Nanobody design against the UPF0235 protein SMC1_03020

The site on the bacterial UPF0235 protein SMC1_03020 posed a problem of mixed chemistry. Nonpolar target residues such as P18, W22, F47 and L71 lay alongside the polar end of a helix, S44 to H46, and a charged tail ending at R81. A binder had to cover the greasy parts without stranding the polar groups among them. All structures and changes in binding described here were computational predictions, and none was checked by measurement.

Target sequence: MRISVRVIPGSSRSDVEPGDPWRVHVHARPAEGKANEELLQILSRHFGVARSAVRILRGHASRSKTVEIGLEDTAMAEDTR

Starting nanobody: QVQLVESGGGLVQAGGSLRLSCAASGSILSDYVMGWYRQAPGKQRELVAAIFLHGYLAYADSVKGRFTISRDNAKNTVYLQMNSLKPGDTAVYYCNLRQVIGDEFLSYWGQGTQVTVSS

Modelled complex:
């Protein structure tokens, strides 16, 4: 499953707003360089998938990203890492 | 801790309907991502339908407009209403609950229920 994401950095809360694009609020500010890791954690929680099943396909350095959610890859696997 | 019991599978003619149920115990459904998956012999397991956090629904393209996922919090049960069934829907159907807490990924599966659609 692929989604378009708009990252909103420097937020006081972590939040996910479904849509096209999905709006994802992260605490990390652009200067801190951790927004992508926080984004992947937030999406992992929202979709209920292992962290390794969430990948940025495009826009690593952009607030506008294409993200892949591996729903079929996590169906039978339990990631205990 | 969490136990899932699926029911409602069986043999049905093409064009027919079935309703699958997944009764959960030991936890509250509202905190979980819920899904129905299916696996036919010789094929990979695939997502059929899901309820994500904040109530967002997703369906496999092959079942859109025919299947409906829902939940009843009072009965702690997840449902899959399957209409206009096709022989290609023949599979074992699994209920799944998932949750991510911090760094931990929790996943619970039912035993599966067989759905067979005759042509």
């Amino acid at each position: 499953m692929r989604i378009s994401v708009r990252v909103i950095p420097g937020s006081s809360r972590s939040d996910v707003e479904p849509g096209d694009p999905w709006r994802v609020h992260v605490h990390a500010r652009p200067a801190e360089g951790k927004a992508n890791e926080e984004l992947l954690q937030i999406l992992s929680r929202h979709f209920g998938v292992a962290r390794s099943a969430v990948r940025i396909l495009r826009g690593h350095a952009s607030r506008s990203k294409t993200v892949e959610i591996g729903l079929e890859d996590t169906a039978m696997a339990e990631d205990t890492r | 801790q969490v136990q899932l019991v699926e029911s409602g599978g069986g043999l049905v003619q093409a064009g027919g309907s079935l309703r699958l149920s997944c009764a959960a115990s030991g936890s509250i459904l509202s905190d979980y991502v819920m899904g129905w998956y299916r696996q036919a012999p010789g094929k990979q397991r695939e997502l059929v339908a899901a309820i994500f956090l904040h109530g967002y629904l997703a369906y496999a393209d092959s079942v859109k407009g025919r299947f409906t996922i829902s939940r009843d919090n009072a009965k702690n049960t997840v449902y899959l209403q399957m209409n206009s069934l096709k022989p290609g829907d023949t599979a074992v159907y699994y209920c799944n609950l998932r949750q991510v807490i911090g760094d931990e990924f929790l996943s619970y599966w039912g035993q599966g229920t067989q759905v067979t659609v005759s042509s």

Residues are numbered sequentially along each chain, without an antibody numbering scheme. At the start, the binder's CDR2 lay against target R45 to F47, P18, W22 and L71, while CDR3 covered the loop from G48 to A50. Each variant was built on and compared with the parent, the best design up to that point.

The first variant, H54S in CDR2, scored far above the starting design. The histidine had only rested against target H46. Serine kept that contact, hydrogen-bonded to H46 through both side chain and backbone, and also met target P18. A small polar residue probably let the loop settle close enough to form these bonds. This variant became the parent.

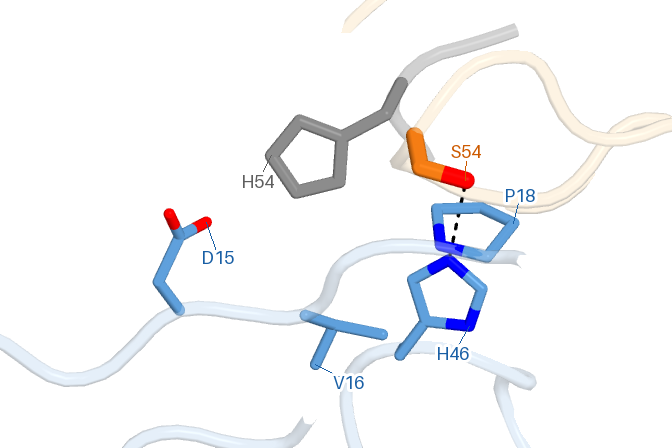
H54S beside target P18 and H46, with the old side chain in gray, the new one in orange and target residues in blue. Each close-up shows one of several predicted models, with close polar atoms joined by dashes; some don't hold up in repeat predictions, and the text doesn't count them.

L53Y in CDR2 together with R98L in CDR3 scored far below the parent, and no reliable binding arrangement emerged. Binder L53 had lain against target R45 and H46, sharing a backbone hydrogen bond with the latter. Binder R98 had hydrogen-bonded to the backbone of target F47 and G48. The pair alone could not show which substitution was responsible.

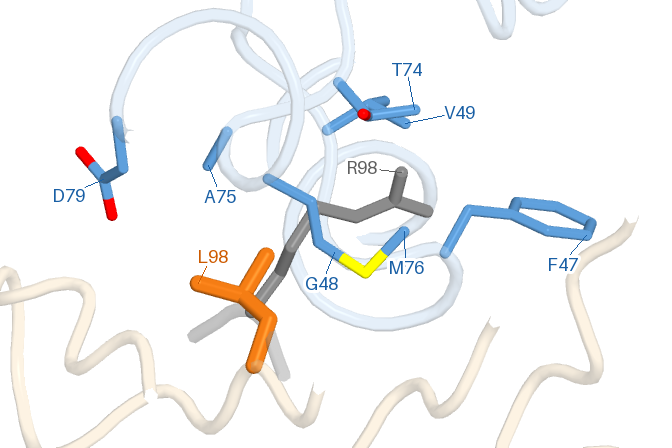
R98L with target F47, G48, V49 and T74.

Combining A58K in CDR2 with F105V in CDR3 was computed to be favorable. Alanine had made no lasting contact, whereas lysine reached target M1 and L71, presumably using its hydrocarbon stem. Valine traded the phenylalanine's contacts with target G48, V49 and A77 for one with A50, and binder Y37 lost a hydrogen bond to the target L71 backbone. Neither substitution could be credited separately, and both passed into the new parent.

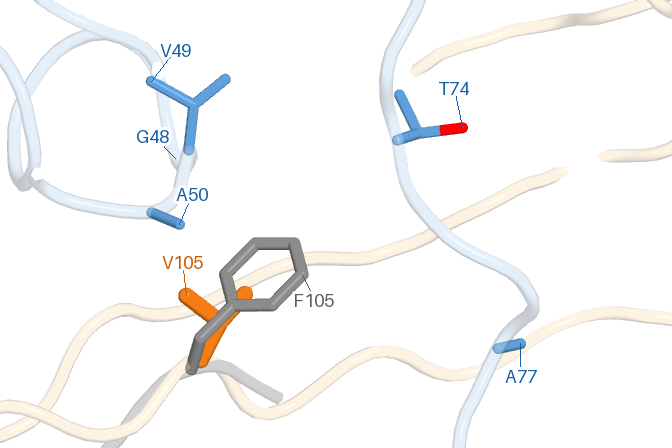
F105V with target G48, V49, A50 and A77.

On its own, R98L was computed to be strongly unfavorable, again leaving no dependable model of the complex. Backbone carbonyls at the end of a helix lack partners within it, and arginine can supply the donors that leucine cannot. Losing those bonds to target F47 and G48 probably removed an anchor.

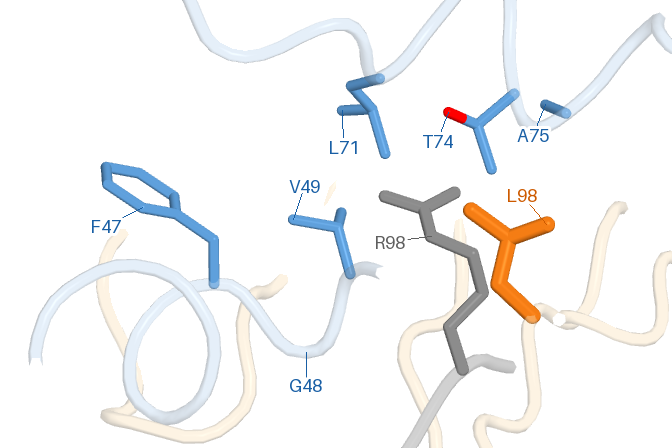
R98L among target F47, G48, L71 and T74.

The variant carrying L53N and, in CDR3, Y108A scored below the parent. Asparagine only grazed target H46, giving up leucine's backbone bond and its contact with target R45. Binder S54 also lost its backbone bond, and binder V33 and R98 no longer lay against target G48. Tyrosine 108 had merely brushed target D79, so position 53 seemed the likelier cause, though it was not isolated.

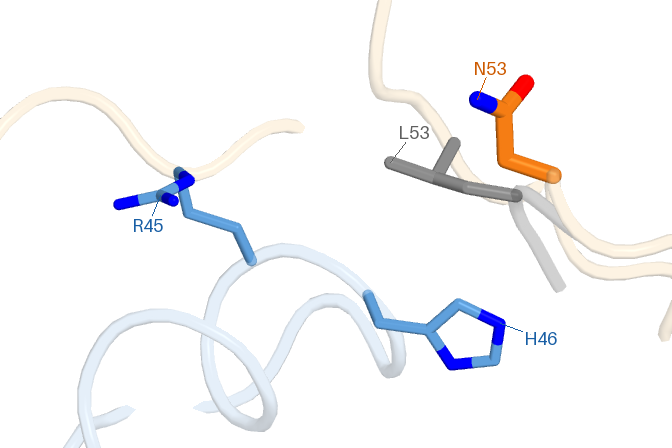
L53N next to target R45 and H46.

F52V in CDR2, paired with R98V, scored far below the parent. Valine 52 still met target H46 and F47 but fell short of L71, which the aromatic ring had reached. Valine 98 touched target G48 without arginine's hydrogen bonds. Either loss could have mattered, and the second fitted the result for R98L.

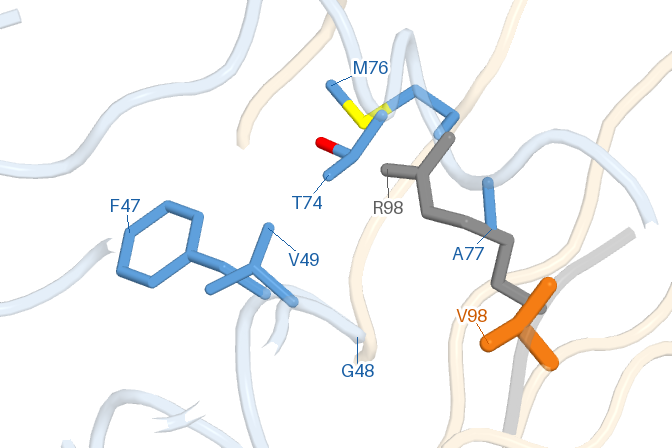
R98V with target F47, G48, V49 and T74.

Making L53I and S54G together was computed to be highly unfavorable. The binder shifted on the target, and glycine made no sustained contact where serine had engaged target P18 and H46. Isoleucine retained packing and a hydrogen bond from its backbone to H46, but lost target R45.

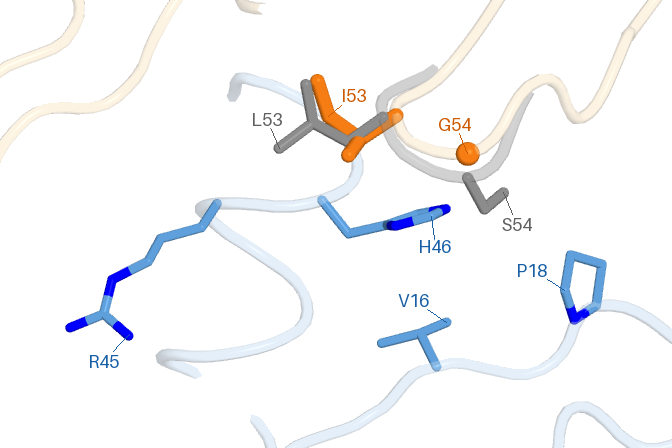
L53I and S54G with target P18, R45 and H46.

With L53F and the CDR3 substitution V100M, the design scored well below the parent. Phenylalanine made only glancing contact with target H46. Methionine skimmed target S44, R45 and V49, where valine had sat firmly against R45 and G48. Binder V33 and R98 also lost their packing against G48, although V105 gained contact with G48 and V49. The larger side chains may have held the binder off the helix.

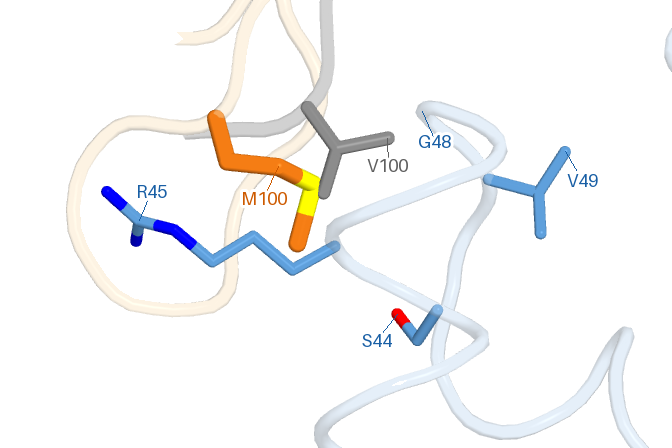
V100M with target S44, R45, G48 and V49.

S54G alone scored far below the parent. Glycine hardly met target H46, serine's hydrogen bonds and P18 contact disappeared, and binder F52 came away from H46. An added backbone bond from binder L53 did not compensate. Since serine outperformed both histidine and glycine, small size was evidently not enough, and the hydroxyl probably mattered.

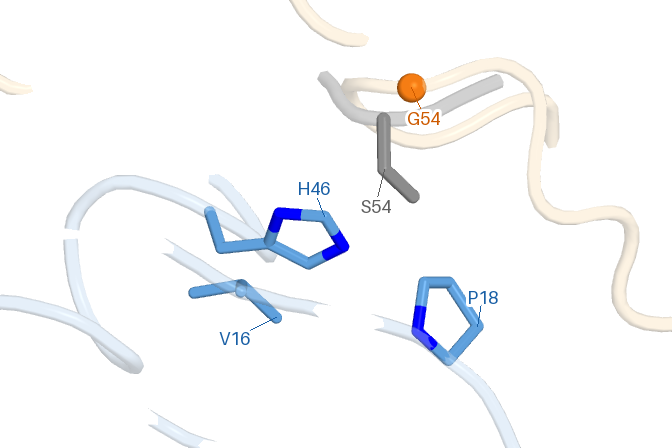
S54G near target V16, P18 and H46.

As a single substitution, L53Y was computed to be unfavorable. Tyrosine lost leucine's packing on target R45 and its backbone bond, keeping only a faint touch on H46. Binder V33 left target G48 and binder F52 left target L71, despite a new salt bridge between binder D31 and target R45. The ring apparently fitted the helix surface poorly enough to disturb its neighbors.

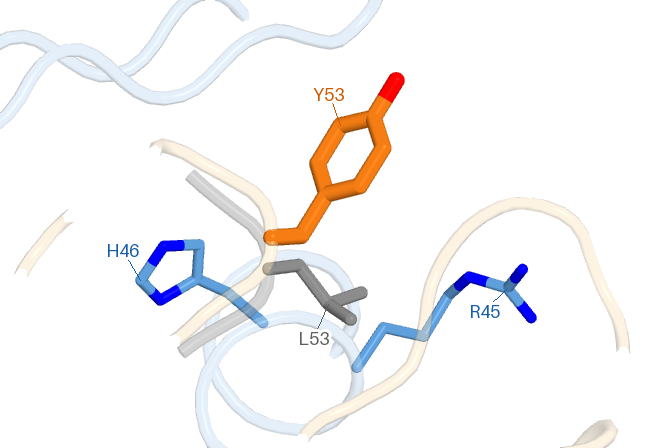
L53Y beside target R45 and H46.

L53M with S107G in CDR3 scored below the parent. Methionine preserved both the packing and the backbone bond at target H46 but, like every replacement tried for this leucine, did not pack against target R45. Glycine formed a backbone hydrogen bond to target T80, where serine had only skirted A77 to D79. The lost R45 contact was a plausible cause, though added flexibility from glycine could not be excluded.

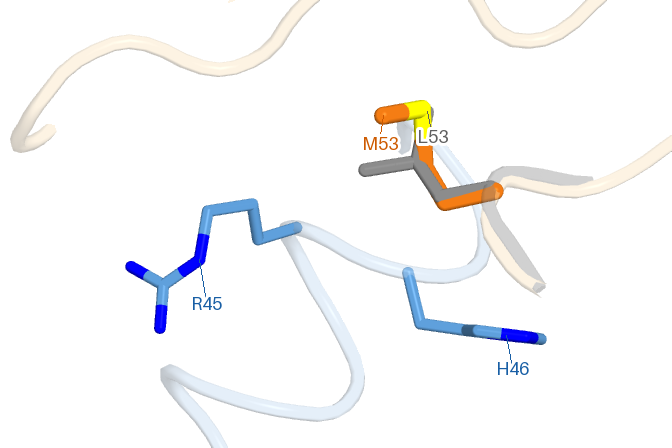
L53M with target R45 and H46.

K58F and the CDR3 substitution L106F together scored above the parent. Phenylalanine 58 gave up lysine's contact with target M1 but kept L71, a natural partner for a nonpolar ring. Phenylalanine 106 lay against target T80, whereas leucine had found no regular partner. Binder V100 gained target S44, and binder R98 lost its packing against G48. Both substitutions were carried forward, their shares unresolved. In this new parent, binder S107 and Y108 also engaged the target's tail, while framework residues Y37 and R45 held target T74 and A75.

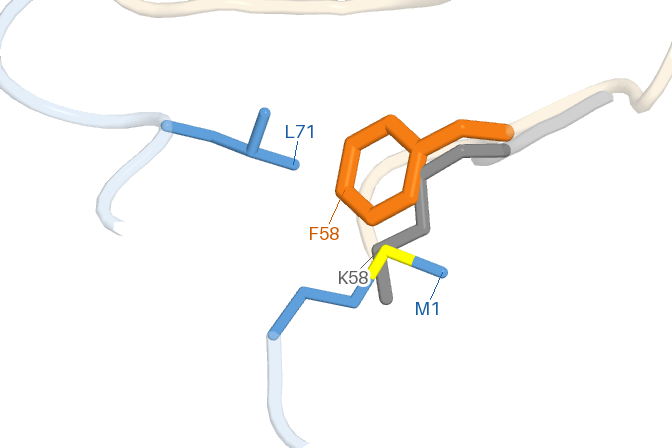
K58F with target M1 and L71.

The pairing of F52L and S107R was computed to be strongly unfavorable. Leucine, like valine before it, kept target H46 and F47 but missed L71. Arginine formed a salt bridge with target D73 in place of the backbone hydrogen bonds that serine had made to T80. Binder Y37 and R45 lost their hydrogen bonds to target T74 and A75, so the new charge pair came with losses in several places.

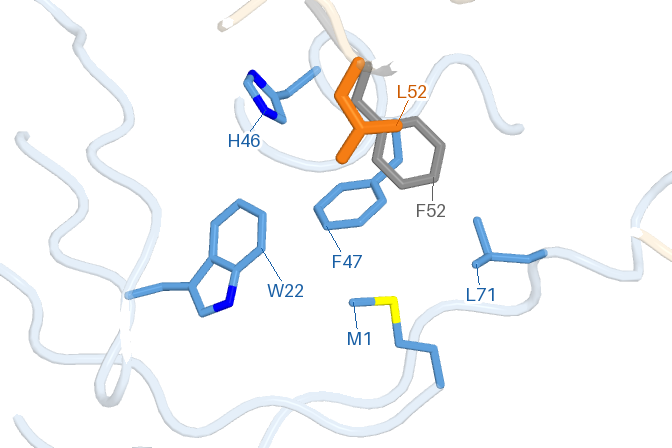
F52L with target W22, H46, F47 and L71.

V100I scored far below the parent. Isoleucine stayed against target R45 and G48 but lost S44, and binder Y37 lost its hold on target T74 and A75, although binder R98 regained contact with G48. The local changes hardly explained so large an effect. One extra carbon may have been enough to alter how the binder sat.

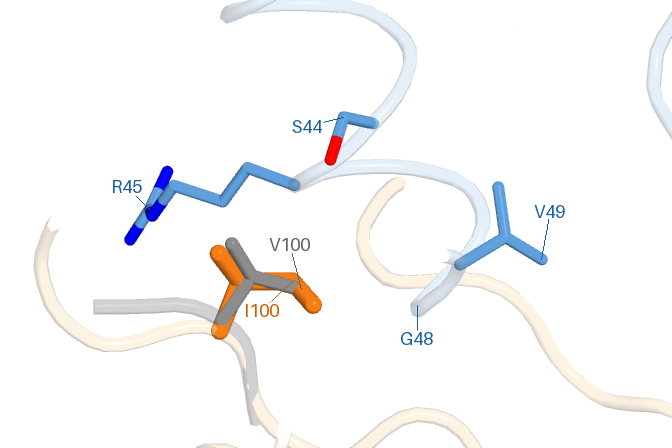
V100I with target S44, R45, G48 and V49.

A variant with L53I and V100Y also scored far below the parent. Isoleucine maintained the backbone bond and packing at target H46 but lost target R45. Tyrosine met target S44 and R45 but no longer G48, which binder V105 picked up along with V49. The framework hydrogen bonds to target T74 and A75 vanished again, consistent with bulk at position 100 displacing the binder, though the two substitutions were not separated.

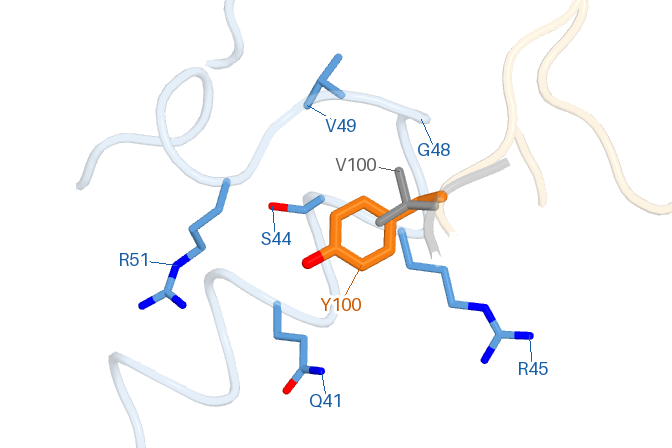
V100Y with target S44, R45, G48 and V49.

Introducing F58W with Y108G was computed to be unfavorable. Tryptophan kept target L71 and added M1, but glycine abandoned the tyrosine's contacts with target T80 and R81. Binder Y37 and R45 again lost their hydrogen bonds. A weaker hold on the tail may have outweighed the added contact, or the larger ring may itself have fitted less well.

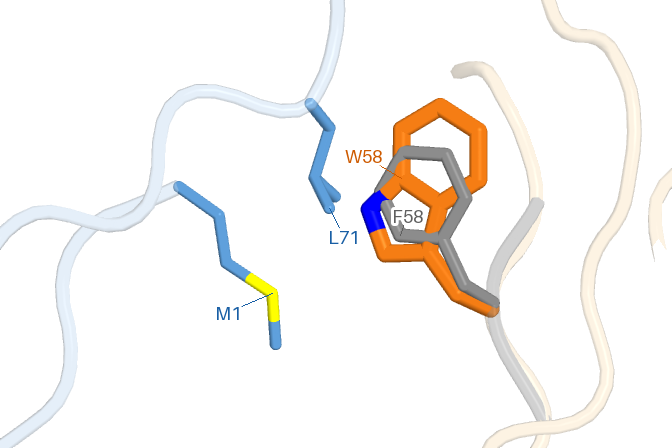
F58W beside target M1 and L71.

Y56A in CDR2 with Y108W scored about level with the parent, which was retained. Alanine still touched target P18 and W22, and binder F58 took over the lost contact with target M1. Tryptophan kept target T80 but not R81. Both positions appeared tolerant, unless opposing effects had cancelled.

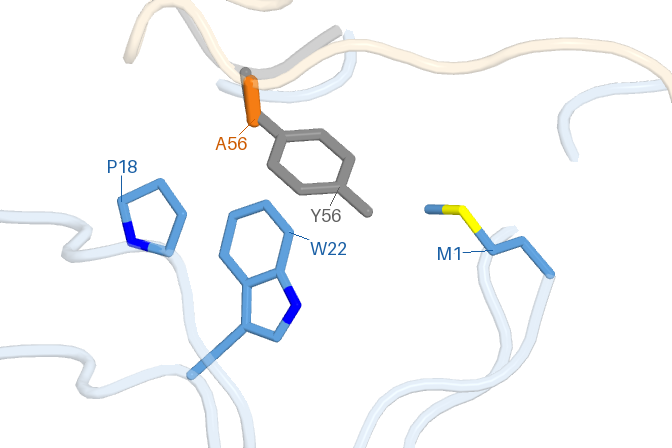
Y56A with target M1, P18 and W22.

The best design overall carried H54S, A58F (by way of lysine), F105V and L106F. It scored far above the start, and its interface was predicted with confidence.

Final nanobody: QVQLVESGGGLVQAGGSLRLSCAASGSILSDYVMGWYRQAPGKQRELVAAIFLSGYLFYADSVKGRFTISRDNAKNTVYLQMNSLKPGDTAVYYCNLRQVIGDEVFSYWGQGTQVTVSS

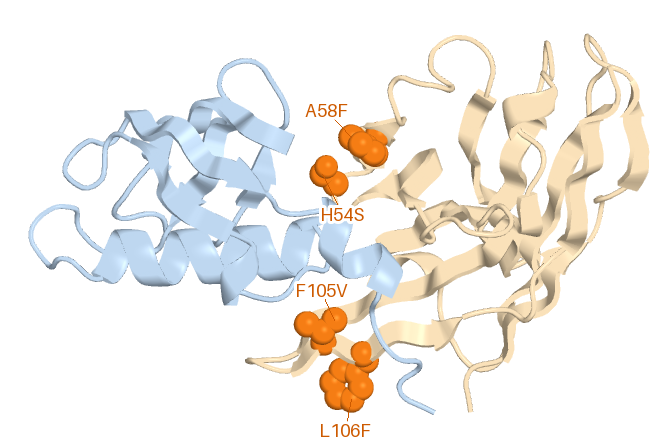
The final complex, with the target in pale blue, the binder in pale orange and side chains that differ from the start as orange spheres.

The predictions favored a binder that fitted closely around the helix end at target R45 to G48 and satisfied its polar groups. The clearest preferences were serine at binder position 54 to hydrogen-bond with H46, arginine at 98 to bond with the backbone at G48, leucine at 53 against target R45 and H46, and compact valine at 100. Support from paired substitutions was less direct, but favored phenylalanines at binder 52 and 58 reaching target L71, valine at 105 beside A50, and F106, S107 and an aromatic residue at 108 along the tail. Position 56 seemed more forgiving. The changes to avoid were glycine at 54, nonpolar residues at 98, rings at 53 and anything larger than valine at 100. Several lower-scoring variants also loosened the framework's hold on target T74 and A75, and a new salt bridge did not offset lost packing and hydrogen bonds in the variants that gained one.